Designing a minibinder for a pyridoxamine 5'-phosphate oxidase family protein

The starting design is a 63-residue minibinder that sets three helices and their connecting loops against its target, a pyridoxamine 5'-phosphate oxidase family protein from a Spirochaetales bacterium.

Target sequence: MTVQEMLRKLDGLLEVSRVGILTTVDPEGYPRSRWMTPTFVPGREGMLYAVTSPTFAKTVQIAKHPKVGWIFQTRALDEIMTVHGKINIIENPALRQEVQEALGRNLSIFWRVNPREQDLVVLETVIEEITYFNPMKNERYKVVV

Starting design: MEEYLEKFLAALPGEVDEETIRRAFRLAEREVREYLAISPEQDSFDEGMILAAQFEYYLERLQ

Here is the predicted structure of the unmutated complex.
Amino acid sequence: MTVQEMLRKLDGLLEVSRVGILTTVDPEGYPRSRWMTPTFVPGREGMLYAVTSPTFAKTVQIAKHPKVGWIFQTRALDEIMTVHGKINIIENPALRQEVQEALGRNLSIFWRVNPREQDLVVLETVIEEITYFNPMKNERYKVVV
Amino acid sequence: MEEYLEKFLAALPGEVDEETIRRAFRLAEREVREYLAISPEQDSFDEGMILAAQFEYYLERLQ
Repeated sequence: MTVQEMLRKLDGLLEVSRVGILTTVDPEGYPRSRWMTPTFVPGREGMLYAVTSPTFAKTVQIAKHPKVGWIFQTRALDEIMTVHGKINIIENPALRQEVQEALGRNLSIFWRVNPREQDLVVLETVIEEITYFNPMKNERYKVVV
Repeated sequence: MEEYLEKFLAALPGEVDEETIRRAFRLAEREVREYLAISPEQDSFDEGMILAAQFEYYLERLQ
């Protein structure tokens, strides 16, 4: 399995699942998990993006603990993927618009019912490792990015 | 999450049958409640996005 093949598998899984679990280290040093709606952005390979409210910063301590994990799965649990990487919180209006546009392909109703500009931040995960697991076939792959 | 049902109904008049919208919403709502149980401090903005994503998934499959 190449890195590009694993990235394509993850992108395809996200088209179906549309959500993943993000785990970060909180300000007290504990792991903290929550569901998010991440996406890839064309032209920004090797990075996974999400938009969220500015309150996200209160749930993490990135300067000290930037390492994060993501878990993705199909509803049937026949494909499970993980990502390990380092997260950044970015306040950049141009990148935010790119991420919102990428998300809009799978979240059109959300943007239709929330048309007002919001004070959103961008989460950028720089991917360092991707795993794939199919428990029905006992297939496992891992790549280091 | 109930406020989103009214918003979705208002945003899709005549585009999709109302009972189909309600059914897709109830499936998405159930799924989101089950998954958010592990995240007691889930951000309400993220919850709305998750709900919308699952709603669109089920809406596509019910049509």

The binder's first helix lies against target I109, R112 and V113. Its second helix and the following loop meet the target strand around W35, while its third helix runs across target V19, M36, L107 and F110. All structures and outcomes here are computed predictions, untested by experiment. Below, "position" always refers to the binder.

1. How does the mutant with L to H at position 12 fare against the starting design? It is predicted to fare worse. Histidine still touches target I109, but binder F8 leaves target V113 and binder E15 loses its salt bridge to target R112. The more polar ring probably fits this greasy spot less well than leucine.

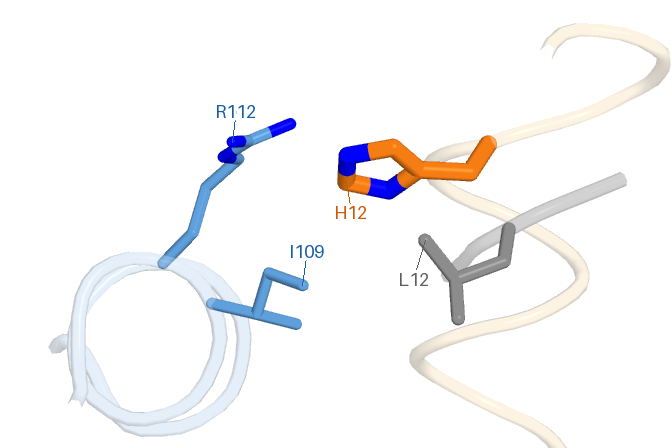
L to H at position 12, with the old side chain gray, the new one orange, and target I109 and R112 blue. In every panel, a dashed line is a polar contact in that particular model; the text counts only contacts that most of the models share.

2. What is the impact on binding of F to L at position 8, E to R at 15, Y to L at 57 and E to P at 60? Negative, the prediction says. Salt bridges to target R112 and R18 vanish, and both leucines reach less of the target than the rings they replace. Proline may also disturb the third helix.

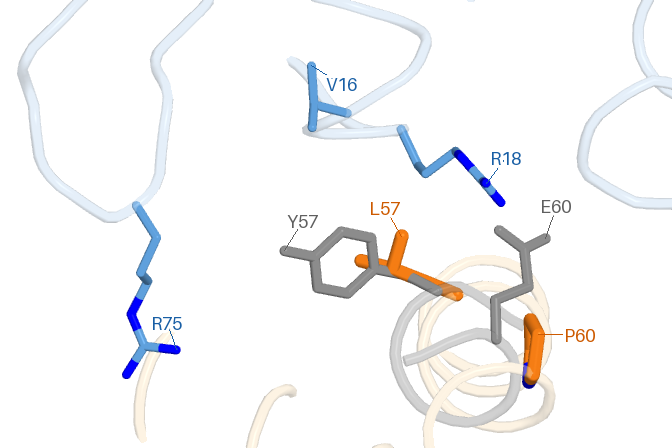
Y to L at position 57 and E to P at 60, with target V16, R18 and R75.

3. True or false: D to M at position 46 with Q to Y at 54 makes a weaker binder? True, predicted binding is far weaker. Tyrosine adds a hydrogen bond to the backbone of target S17, but methionine loses aspartate's bond to target T52. Either larger side chain could be responsible.

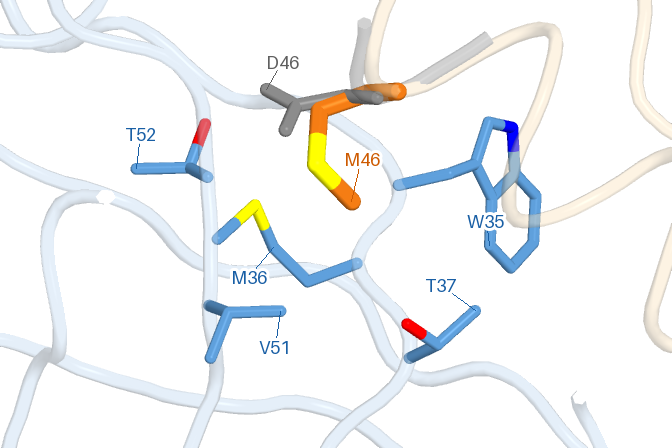
D to M at position 46, with target M36 and T52.

4. Does S to D at position 39 with Q to A at 54 give the target a stronger partner? No, a much weaker one is predicted. Both positions only graze the target before and after, so their contacts explain little. Elsewhere, the binder loses some packing against target V113, L107 and R18.

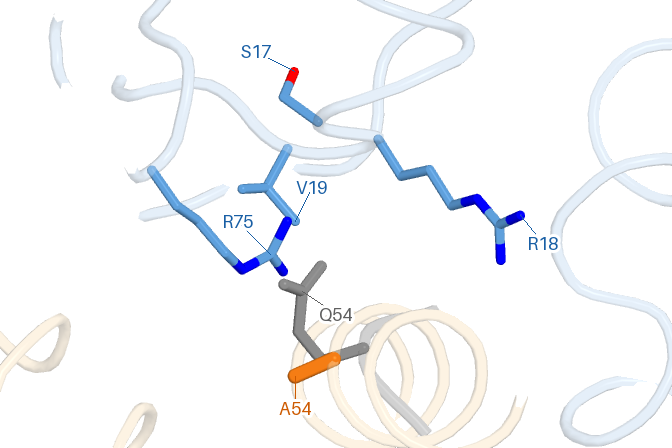
Q to A at position 54, near target S17, R18, V19 and R75.

5. How does the design fare with I to Q at position 50 and E to D at 56? It fares worse in the prediction. Glutamine bonds to the backbone of target W35 but gives up isoleucine's hydrophobic contact with target V19. The shorter aspartate still finds target backbone, yet no longer reaches I109 there.

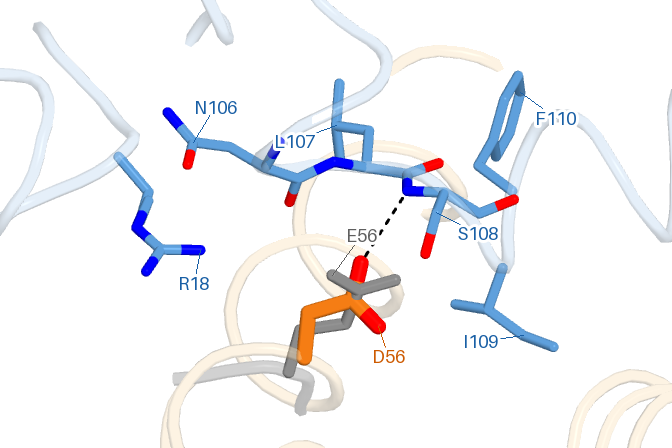
E to D at position 56, beside target N106 through F110.

6. How would you describe the effect of Y to M at position 35 and E to M at 56? Positive, as modelled, and this becomes the best design so far. Binder M35 keeps the backbone hydrogen bond to target W35 and adds contact with target V19. Binder M56 gives up glutamate's hydrogen bonds and rests against target N106 and I109. Flexible hydrophobic chains may suit these surfaces, though their separate contributions are unknown.

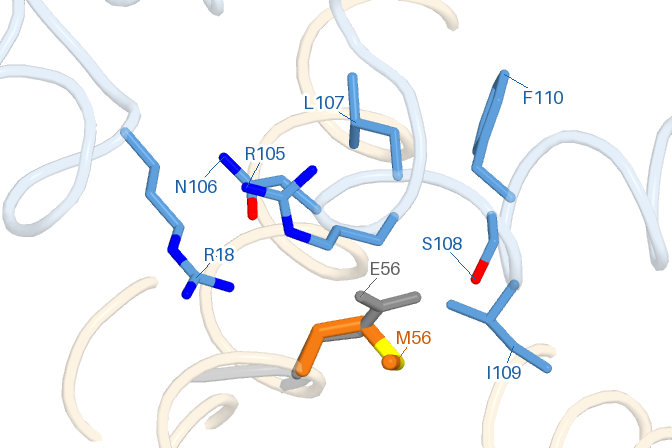
E to M at position 56, with target N106, S108 and I109.

7. True or false: binding weakens with L to Y at position 12, E to D at 15, Q to E at 42 and D to N at 46? True, it is expected to weaken. Tyrosine stays on target I109, but the shorter acid at position 15 misses target R112, and position 42 lets go of target R34 and W35. Asparagine trades target M36 and T52 for the W35 backbone.

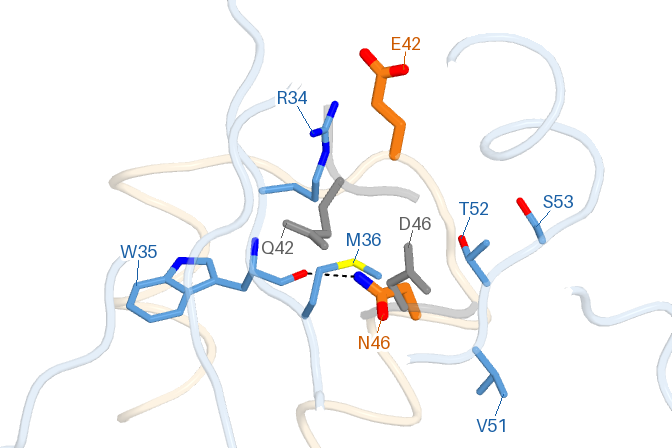
D to N at position 46 and Q to E at 42, with target R34, W35, M36 and T52.

8. Could you check whether S to L at position 39 gives the target a stronger partner? Yes, a stronger one is predicted, and the substitution is kept. Serine offers a hydrogen bond to the backbone of target S33, whereas leucine nestles against target I21, S33, R34 and W35. Covering this partly hydrophobic patch apparently outweighs the lost bond.

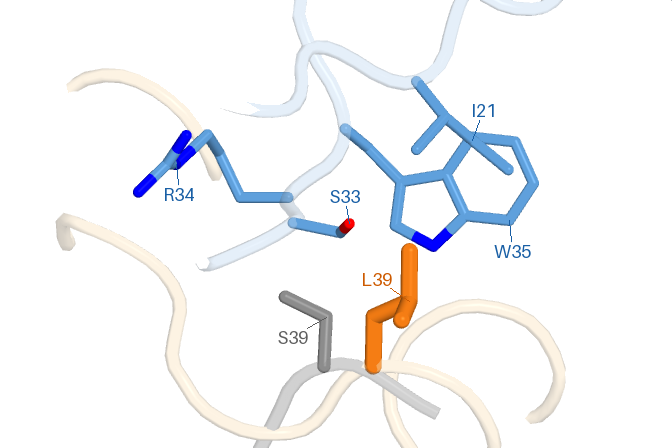
S to L at position 39, with target I21, S33, R34 and W35.

9. How does a mutant with K to T at position 7, F to Q at 8, F to M at 45 and E to Q at 60 fare? Far worse, by prediction. Threonine adds contact with target I109, but binder Q8 loses the ring's packing against target I109 and V113. Position 45 leaves target F110 and W111, and position 60 loses its salt bridge to target R18. Binder A11 and L12 also disengage, suggesting a loosened first helix.

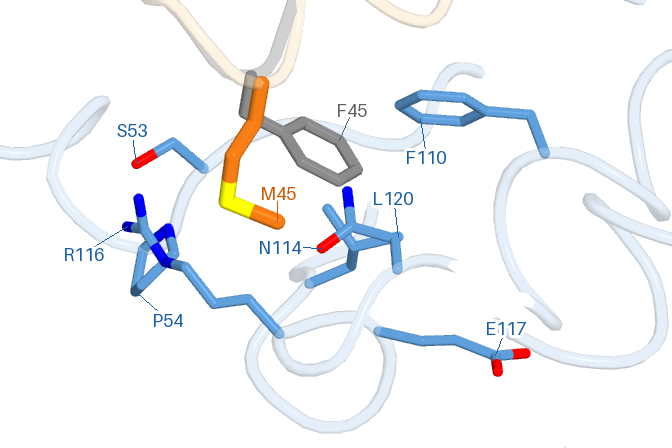
F to M at position 45, with target S53, F110, R116 and L120.

10. What effect do F to Y at position 8, Q to T at 42, F to I at 45 and Q to R at 54 have on binding? The computed effect is positive, and all four carry forward. Tyrosine and threonine preserve their predecessors' contacts, while isoleucine settles on a smaller patch, target S53 and L120. Arginine bonds to the backbone of target V16 and S17, and binder E34 gains a salt bridge to target R75. These bonds may help, but no substitution is tested alone.

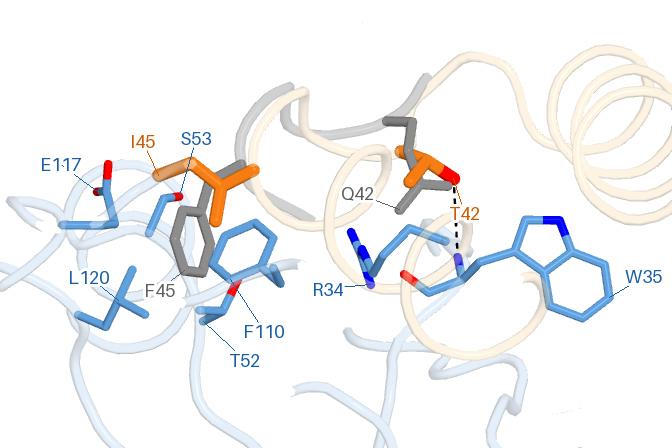
F to I at position 45 and Q to T at 42, with target W35, S53, F110 and L120.

11. True or false: E to Y at position 31 with M to Y at 56 weakens the binder? True, and the predicted loss is large. Binder Y31 touches target R75 but cannot form glutamate's salt bridge. Binder Y56 adds a hydrogen bond to target S108, yet neighbouring binder F55 slips off target I109, perhaps through crowding.

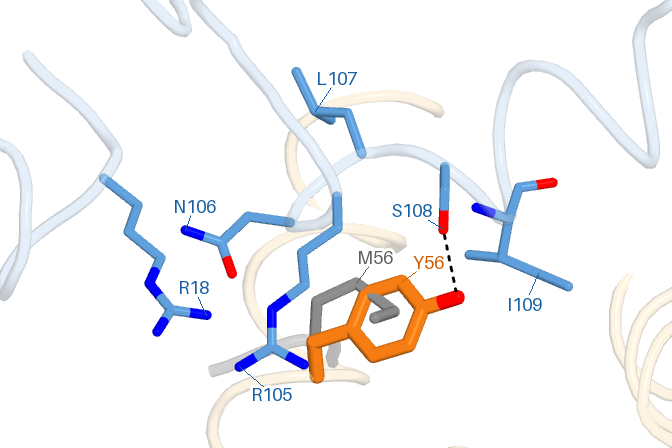
M to Y at position 56, with target N106, S108 and I109.

12. Does E to A at position 31 make a stronger partner than the best design so far? No, it is predicted to make a weaker one. Alanine loses both the packing and the salt bridge with target R75. As the only substitution, it suggests that a long acidic side chain is useful opposite this arginine.

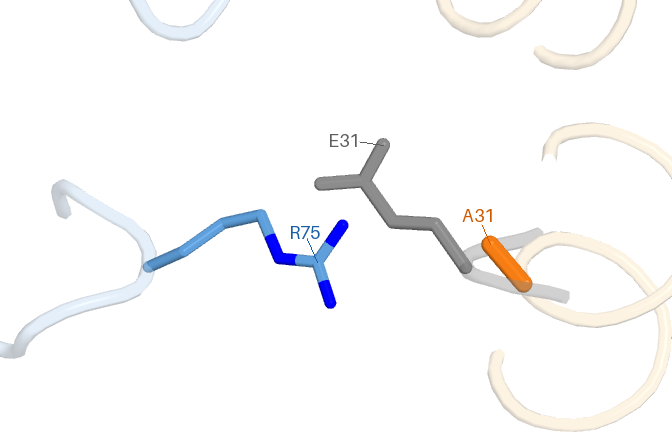
E to A at position 31, opposite target R75.

13. How does the binder fare with E to A at position 15, E to D at 31, T to A at 42 and A to S at 53? It is computed to fare far worse. The new alanines abandon target R112 and W35, a plausible cause. Aspartate still pairs with target R75, and position 53 only brushes the target with either side chain.

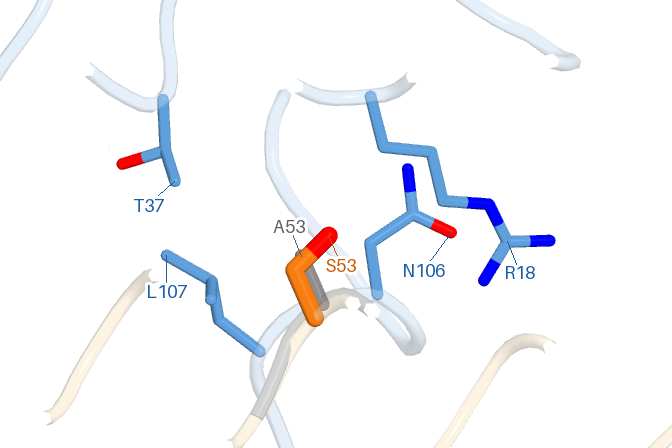
A to S at position 53, near target R18, T37, N106 and L107.

14. How would you judge the impact of M to E at position 35, L to F at 39, E to D at 41 and D to T at 46? Strongly negative, as predicted. Phenylalanine keeps leucine's contacts. Binder E35 leaves target V19 and pairs with target R75, which binder E34 releases. Aspartate loses the salt bridge to target R32, and threonine the hydrogen bond to target T52, so several losses may add up.

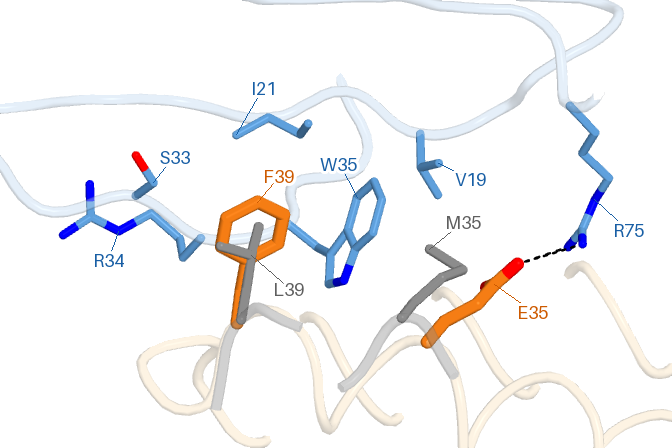
L to F at position 39 and M to E at 35, with target V19, I21, W35 and R75.

15. True or false: E to D at position 34 with R to K at 54 makes binding weaker? False; predicted binding hardly shifts, and neither is adopted. Aspartate drops the salt bridge to target R75, while lysine keeps the bond to the target S17 backbone and touches target V19. A new hydrogen bond from binder Y58 to target R75 may compensate.

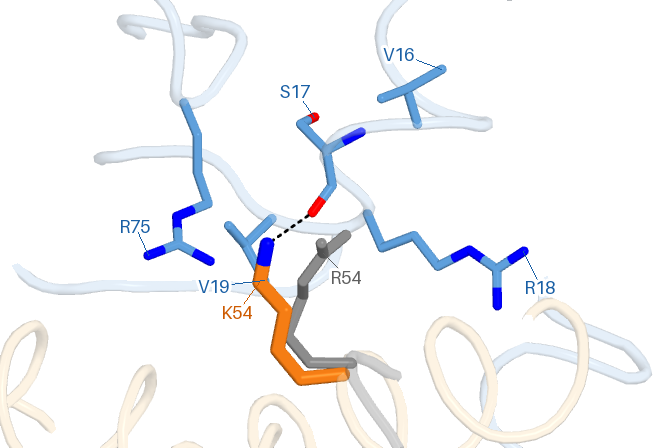
R to K at position 54, with target V16, S17 and V19.

16. Does the target gain a stronger partner from F to L at position 55? No, a weaker one is expected. Phenylalanine lies against target I109, which leucine scarcely reaches. Both are hydrophobic, so size and shape seem to matter here.

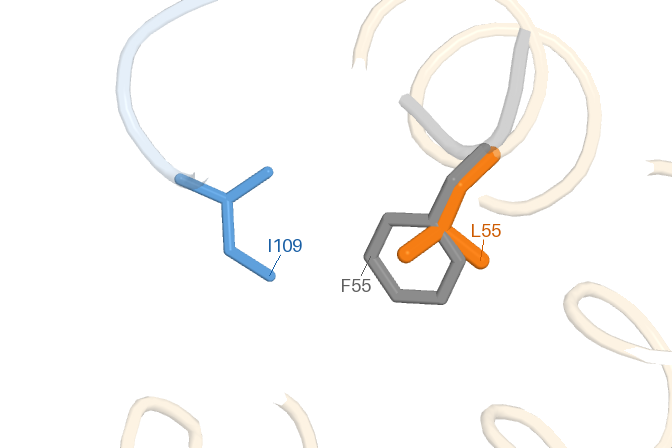
F to L at position 55, beside target I109.

17. How does D to L at position 43 compare with the best design so far? It fares about equally in the prediction and is not kept. A hydrogen bond to target S53 gives way to hydrophobic contact with target F56, apparently an even trade.

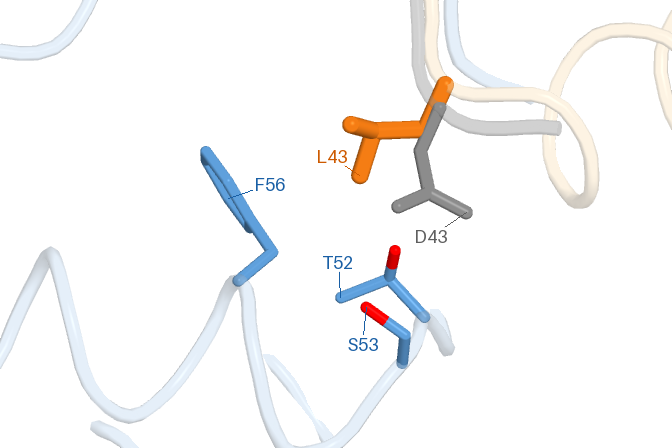
D to L at position 43, with target T52, S53 and F56.

18. What is the impact of E to A at position 34, D to N at 46, M to S at 56 and Y to I at 57? Negligible, as modelled, so the design stays unchanged. Alanine releases target R75, and asparagine moves from target M36 and T52 to the W35 backbone. Serine swaps methionine's packing for hydrogen bonds to target R18 and the N106 backbone, while isoleucine keeps target V16 and R18. Gains and losses may cancel.

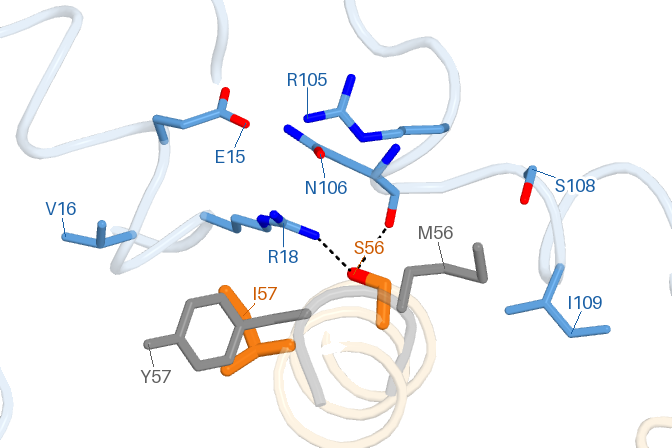
M to S at position 56 and Y to I at 57, with target V16, R18, N106 and I109.

The best design overall is mutant 10, which includes the substitutions of mutants 6 and 8 and is predicted to bind far better than the start.

Final design: MEEYLEKYLAALPGEVDEETIRRAFRLAEREVREMLAILPETDSIDEGMILAARFMYYLERLQ

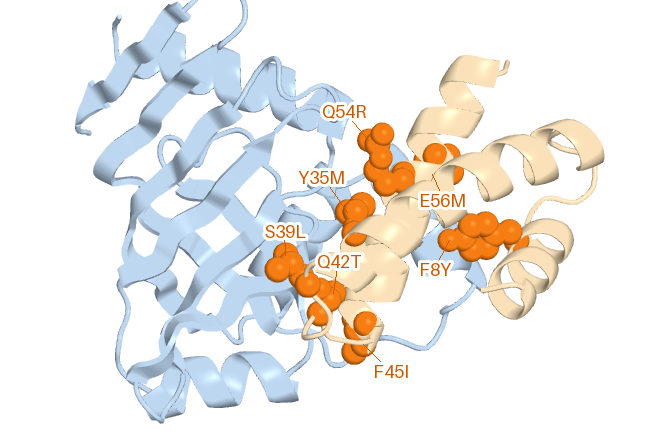
The final complex, with the target pale blue, the binder pale orange and the substituted side chains as orange spheres.

The predictions favor hydrophobic cover on two target patches. Around target V19, I21 and W35, that means binder M35, L39 and I50, with leucine at position 39 the one gain shown in isolation. Around target I109 and V113, it means aromatic rings at positions 8 and 55 and leucine at 12. Binder M49 lies between the patches but is never varied.

They also favor glutamates at positions 15, 31, 41 and 60, facing target R112, R75, R32 and R18, although only position 31 is tested alone. Hydrogen-bonding side chains appear to suit positions 42, 46 and 54, while positions 34 and 43 look tolerant. Methionine serves at position 56, and serine there is tolerated in combination. The changes to avoid are polar replacements at positions 8 and 12, a smaller side chain at 55, loss of the acid at 31, and combinations that strip away several salt bridges and hydrogen bonds without replacing them.